Interviewer: How does a binder grip a surface where charged arginines sit beside greasy leucines? That is the problem on this largely helical site of the sporulation initiation factor Spo0A C-terminal domain-containing protein from Flavonifractor plautii.

The target is: MTNFTLSPTFDAANASQKAELLLRRLGVRRNLVGFDYTVYMSVQVAANPSSLQLITKRLYRETAKQFHTTSIAVERAVRTVIGDCWKLEDHSLLDTLAGRRLTRSPSNSVFIDLVAGYLRYPLS

The starting nanobody is: QVKLEESGGGLVQAGGSLRLSCAASGSVSKILFMGWFRQAPGKEREFVADIAVKGGRIYYADSVKGRFTIYRDNYKNTVYLQMNSLKPEDTAVYYCNALGSEGLRDYWGQGTQVTVSS

The predicted pose of the binder on its target:
Amino acid sequence: MTNFTLSPTFDAANASQKAELLLRRLGVRRNLVGFDYTVYMSVQVAANPSSLQLITKRLYRETAKQFHTTSIAVERAVRTVIGDCWKLEDHSLLDTLAGRRLTRSPSNSVFIDLVAGYLRYPLS
Amino acid sequence: QVKLEESGGGLVQAGGSLRLSCAASGSVSKILFMGWFRQAPGKEREFVADIAVKGGRIYYADSVKGRFTIYRDNYKNTVYLQMNSLKPEDTAVYYCNALGSEGLRDYWGQGTQVTVSS
Repeated sequence: MTNFTLSPTFDAANASQKAELLLRRLGVRRNLVGFDYTVYMSVQVAANPSSLQLITKRLYRETAKQFHTTSIAVERAVRTVIGDCWKLEDHSLLDTLAGRRLTRSPSNSVFIDLVAGYLRYPLS
Repeated sequence: QVKLEESGGGLVQAGGSLRLSCAASGSVSKILFMGWFRQAPGKEREFVADIAVKGGRIYYADSVKGRFTIYRDNYKNTVYLQMNSLKPEDTAVYYCNALGSEGLRDYWGQGTQVTVSS
């Protein structure tokens, strides 16, 4: 890429920044500890999608190690993040991410999968 | 497809003001958010501000809160960034961004240079 005036596109190295922006747009308060946990977990699942299906509790353990906390604390913190998204008067972005109008808040694994899928989406 | 065109950049003295504009065209009914990022030479692109098309919810980066104001024309697909009390550290290329609902794709403008002299 040699043209400095063209619209830059996020590359895979910027997946964390993309996840942070998505979480802010979803309405998540930046000061929640789960914010950083969710970014980390979503980037890991985006890099290796199979890591979610059989290893969600392993993913909690790996995240807990990364952030010097417990798997239980990670799991609870992600639920709080989802609560912020769900409590917005307009959760249309979350619905769009899910591909349908949601009637109940998603589980942790569904939410992480949605964010990770977004991170894998190729730029036009 | 969404196309974004920025304008309003330029050279300004510290303490001064500029207003950036970003006009969206194409599949504009599918835009969920519009916003601004900036990139100084040798630094990573950083978030500045955005606004939700539905509901108008606004976020600012801490470094610009209180000095910058984002707003959107309800009848046009144009977002503005009013930049007041400009500092030399605000010098960067400012990029317009939009999040589209189709495929949840980010669209980017070409960028407009803002230079703040001391």

Designer: It needs polar partners for the charged tips and nonpolar cover for the carbon around them. Every structure and outcome here comes from computation, not measurement. Numbering is sequential along each chain, with no antibody scheme, and each mutant is built from and compared with the running best.

Interviewer: Take D50->Y, L99->Y, G103->L and D106->E together. The nanobody's D50 and D106 form salt bridges with target R25, and D106 also hydrogen-bonds to target Y118. L99 rests against target R25 and L93, while G103 has no regular partner.

Designer: This mutant is strongly disfavored by the calculation, and it cannot be placed reliably. Crowding around target R25 is plausible, but no single mutation can be blamed.

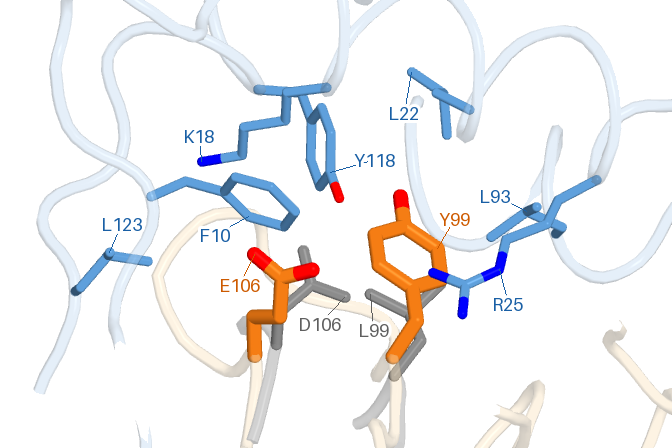
L99->Y and D106->E on the earlier pose near target R25, L93 and Y118, with old side chains gray, new ones orange and target residues blue. Only one of the repeated predictions is pictured each time, with dashes for its possible hydrogen bonds; the text counts only contacts that most of the models share.

Interviewer: What about F33->T, in CDR1? The ring lies against target R25 and L93.

Designer: It comes out behind in the prediction. Threonine hydrogen-bonds to target R25 but loses the leucine contact, and the pose shifts. In these surroundings, the bond apparently cannot replace the ring's nonpolar cover.

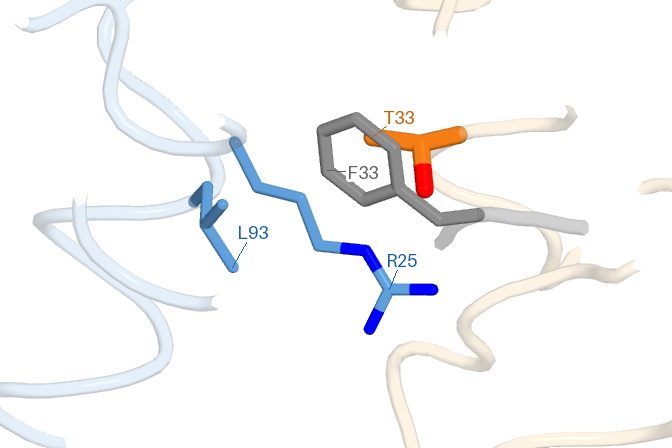
F33->T beside target R25 and L93.

Interviewer: And next door, L32->F? That leucine only grazes target L93 and T96.

Designer: The calculation favors it, so F32 enters the running best. The ring settles against target S92, L93 and T96, probably because it reaches a helix surface that leucine could scarcely cover.

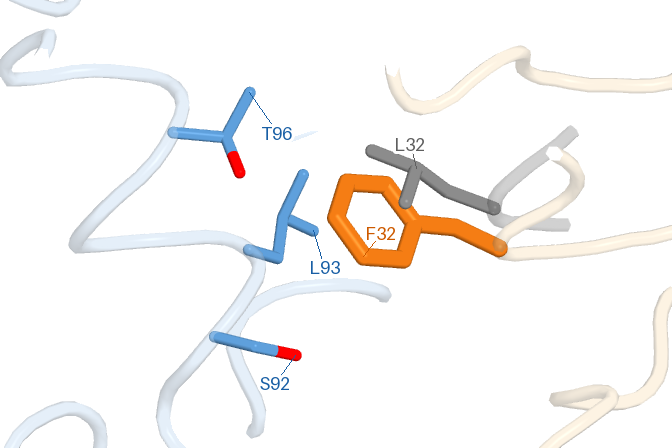
L32->F with target S92, L93 and T96.

Interviewer: How about V28->T in CDR1 with G55->D in CDR2? Neither original residue keeps contact with the target.

Designer: The prediction is essentially level, and neither is kept. Both positions stay off the interface, which likely explains their tolerance, although the nanobody's R57 loses a hydrogen bond to the backbone of target R24.

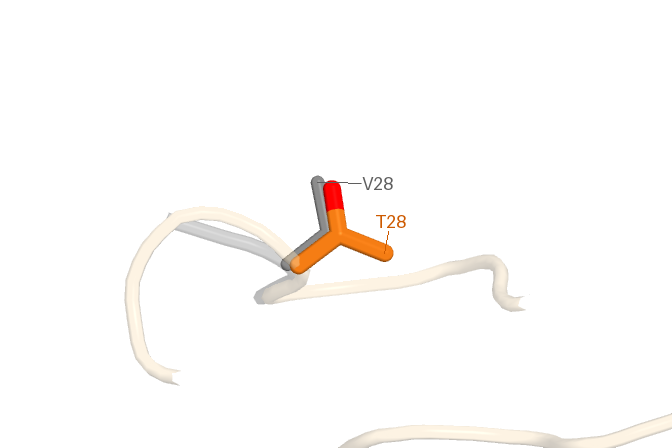
V28->T, with no target residue near enough to draw.

Interviewer: Consider D50->W, R57->F, L99->Q and L104->S. D50 and L99 meet target R25, R57 bonds to the backbone of target R24 and R25, and L104 covers target T96, L97 and Y118.

Designer: That combination comes out far behind, with no dependable binding arrangement. It may remove too much polar and nonpolar contact at once.

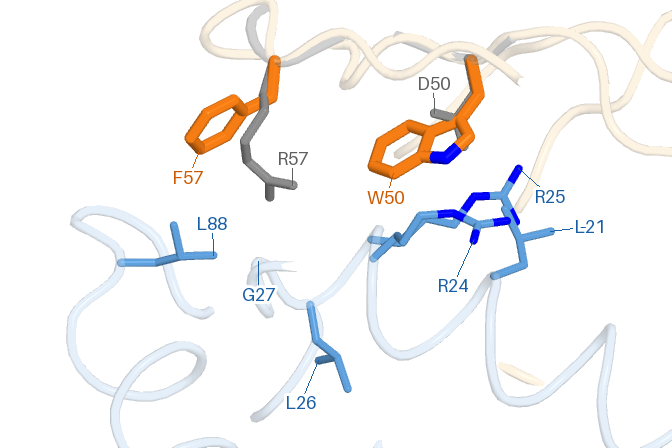
R57->F and D50->W on the earlier pose, near target R24, R25 and L88.

Interviewer: What if G55->D comes with Y59->Q? G55 has no lasting contact, and Y59, also in CDR2, leans on target R24.

Designer: It is about a tie, so the running best stands. Q59 stays against target R24 and bonds to its backbone, while the nanobody's R57 loses its bond there. The gain and loss may cancel.

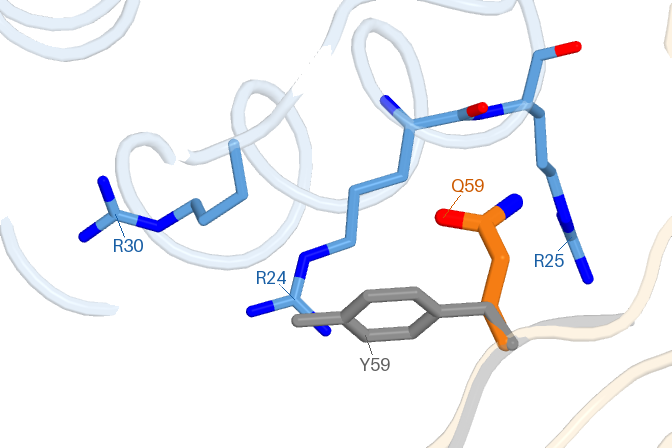
Y59->Q near target R24, R25 and R30.

Interviewer: Now D50->N, Y59->M, L99->G and R105->N. D50 and L99 engage target R25, Y59 meets target R24, and R105 brushes target S124.

Designer: The calculation heavily disfavors this mutant and finds no trustworthy pose. Glycine at 99 could leave a gap beside target R25, though the mutations cannot be separated.

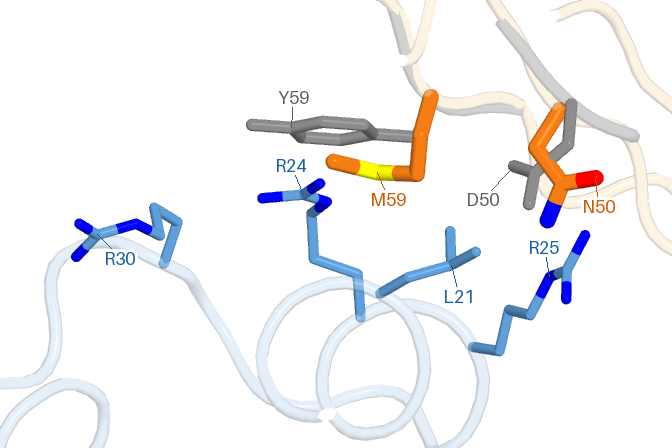
Y59->M and D50->N on the earlier pose, near target L21, R24 and R25.

Interviewer: And D50->P with L104->F? They replace the salt bridge to target R25 and the leucine against target T96, L97 and Y118.

Designer: The pair falls far behind in the prediction, and its placement is uncertain. Proline might distort the nanobody's strand, or the ring might fit poorly at 104.

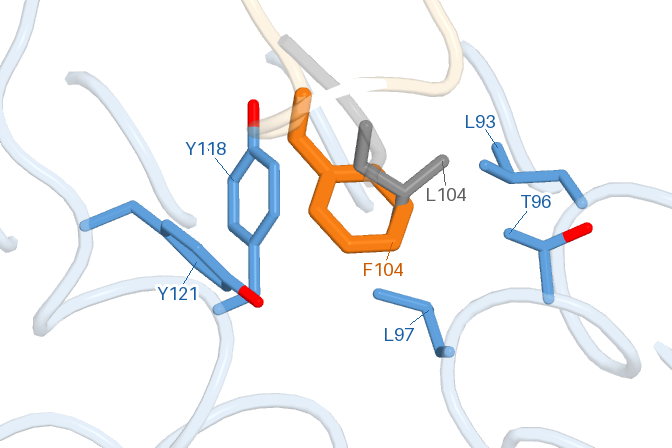
L104->F among target T96, L97 and Y118.

Interviewer: What happens with F33->I and L99->Q? Both original side chains lie against target R25.

Designer: They are strongly disfavored, and no convincing complex emerges. An arginine has a carbon stem and a flat face that hydrophobic groups can cover, and this pair probably strips too much of that cover away.

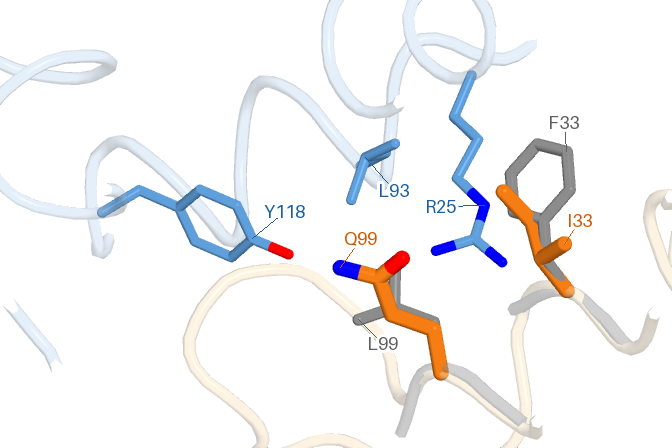
L99->Q and F33->I on the earlier pose, near target R25, L93 and Y118.

Interviewer: Suppose D50->L accompanies Y59->Q. The aspartate pairs with target R25, and the tyrosine rests on target R24.

Designer: This mutant comes out ahead, and both mutations carry forward. L50 lies along target R24 and R25. Q59 rests against target R24 and hydrogen-bonds to it and to the backbone of target V28, while the nanobody's F33 regains target L93. Glutamine brought no gain beside D50, so the two mutations may cooperate. The salt bridge from position 50 is evidently dispensable here.

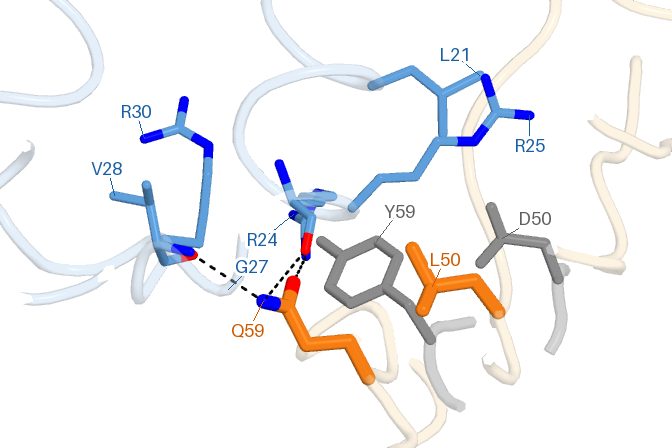
Y59->Q and D50->L with target R24, R25 and V28.

Interviewer: Next are F33->T, R57->H, L99->F and S101->L. F33 and L99 both contact target R25 and L93. R57 bonds to the backbone of target R24 and R25 and meets target L88, while S101 skims target T96.

Designer: The set is favored by the calculation and becomes the running best. T33 hydrogen-bonds to target R25, and H57 keeps its predecessor's partners while adding a backbone bond to target G27. In CDR3, F99 covers target R25 and L93, and L101 reaches target S92 and L93. Framework Y60 gains a backbone bond to target R24, though the nanobody's F32 and L104 lose some contact. Threonine was disfavored alone, so perhaps F99 now supplies the cover that F33 gave, but no mutation can take individual credit.

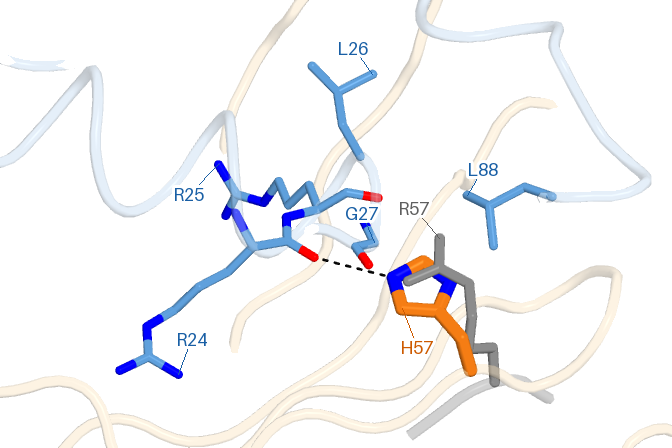
R57->H with target R24, R25, G27 and L88.

Interviewer: What does T33->S do? The threonine both touches and hydrogen-bonds to target R25.

Designer: The prediction hardly moves, and T33 stays. Serine makes only glancing contact, but the nanobody's F32 now meets target R25 and may compensate.

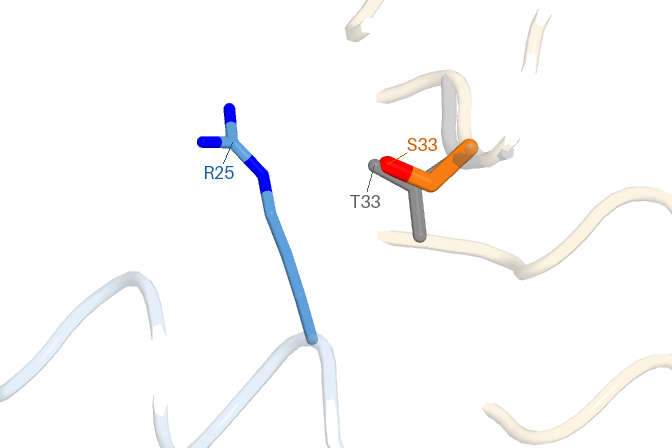
T33->S beside target R25.

Interviewer: Take the reversions L50->D, H57->R, Q59->Y and L101->S. Between them, L50, H57 and Q59 engage target R24, R25, G27, V28 and L88, while L101 covers target S92 and L93.

Designer: Together they come out far behind. D50 scarcely reaches target R25, so the salt bridge does not return. R57 lacks the backbone bonds to target R24 and G27, Y59 lacks the bond to target R24, and S101 has no stable partner. The nanobody's T33, E44 and Y60 also lose hydrogen bonds. Its F32 and L104 recover some packing, seemingly too little to offset the thinner polar network.

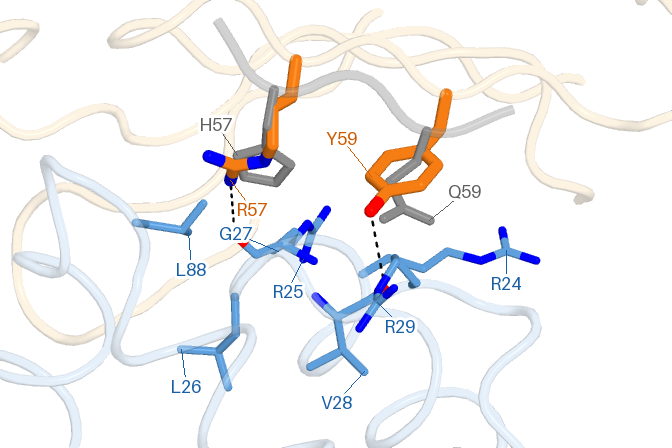
H57->R and Q59->Y near target R24, R25, G27 and V28.

Interviewer: How do T33->R, F99->N, L101->F and L104->Y fare? T33 and F99 meet target R25, F99 and L101 cover target L93, and L104 touches target T96 and Y118.

Designer: The calculation disfavors them by a wide margin, leaving the pose unresolved. A positive charge beside target R25 and the loss of the ring at 99 are both plausible causes.

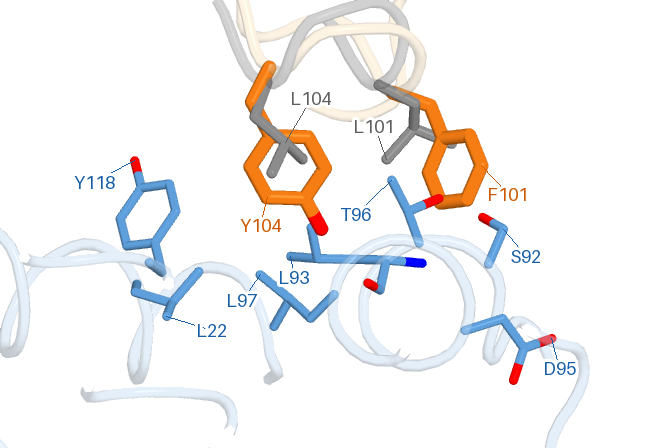
L104->Y and L101->F on the earlier pose, near target S92, L93, T96 and Y118.

Interviewer: And L101->Q with G103->Y? The leucine sits against target S92 and L93, and the glycine just brushes target Y121.

Designer: This one is neither ahead nor behind, and it is not kept. Q101 grazes target T96, and Y103 finds no consistent partner. The nanobody's F32 picks up target S92 and T96, possibly filling in for the leucine.

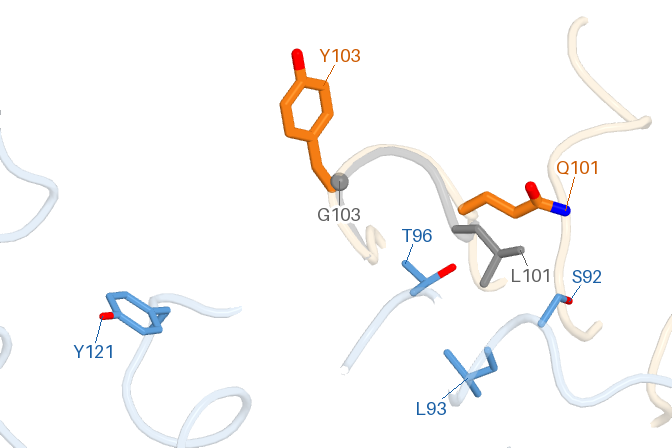
L101->Q and G103->Y near target S92, L93, T96 and Y121.

Interviewer: What about F99->Q alone? The ring spans target R25 and L93.

Designer: It lands far behind in the prediction, without a reliable pose. This time the loss belongs to one position, suggesting that a polar amide cannot replace hydrophobic cover there. That fits the earlier mutants carrying glutamine, asparagine or glycine at 99.

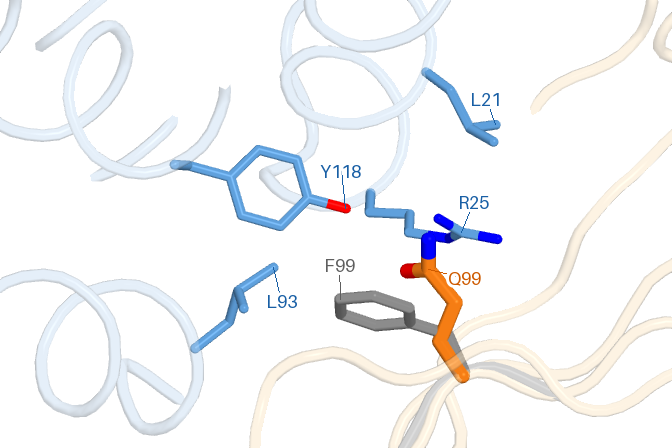
F99->Q on the earlier pose, near target L21, R25, L93 and Y118.

Interviewer: And Q59->Y alone? The glutamine hydrogen-bonds to target R24 and the backbone of target V28.

Designer: It is disfavored, so Q59 stays. Tyrosine spreads over target R24, G27, V28 and R29 and bonds to that loop's backbone, but gives up the bond to target R24. The nanobody's L50, H57 and Y60 also lose contacts. The slimmer glutamine probably suits these neighbors better, even though tyrosine touches more of the target.

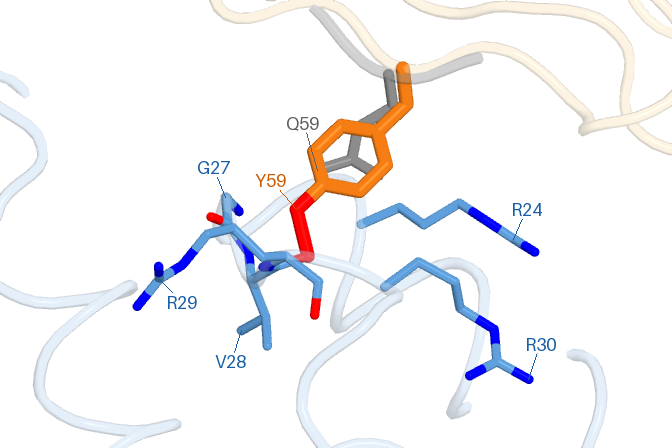
Q59->Y with target R24, G27, V28 and R29.

Interviewer: Which design is best overall?

Designer: The one combining L32->F, F33->T, D50->L, R57->H, Y59->Q, L99->F and S101->L. It comes out far ahead of the start, with a confidently predicted interface.

Its sequence is: QVKLEESGGGLVQAGGSLRLSCAASGSVSKIFTMGWFRQAPGKEREFVALIAVKGGHIQYADSVKGRFTIYRDNYKNTVYLQMNSLKPEDTAVYYCNAFGLEGLRDYWGQGTQVTVSS

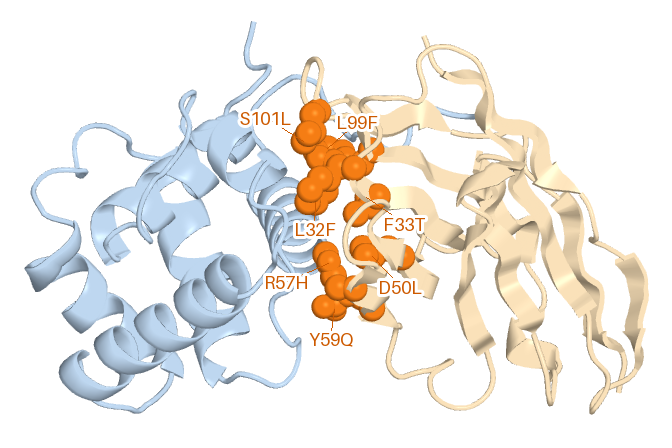
The whole final complex, with the target pale blue, the nanobody pale orange and side chains that differ from the start as orange spheres.

Interviewer: So what does this target want from a binder?

Designer: The predictions favor surrounding target R25 with both kinds of chemistry. The nanobody's L50 and F99 give hydrophobic cover, D106 supplies a salt bridge, and N97 and T33 offer hydrogen bonds, although serine does about as well at 33. Along target R24 to V28, they favor compact hydrogen-bonding side chains, H57 and Q59, with the more direct evidence for glutamine.

Around that center, the nanobody's nonpolar F32, L101 and L104 cover the helix carrying target L93, and framework F37 and F47 cover target L21. The ring at 32 helps by itself, whereas 101 seems more forgiving.

The predictions argue against a polar side chain at 99, tyrosine at 59 in the final setting, and shrinking F33 while 99 is still leucine. Judge each mutation with its neighbors, since one that is disfavored alone can belong to a favored combination.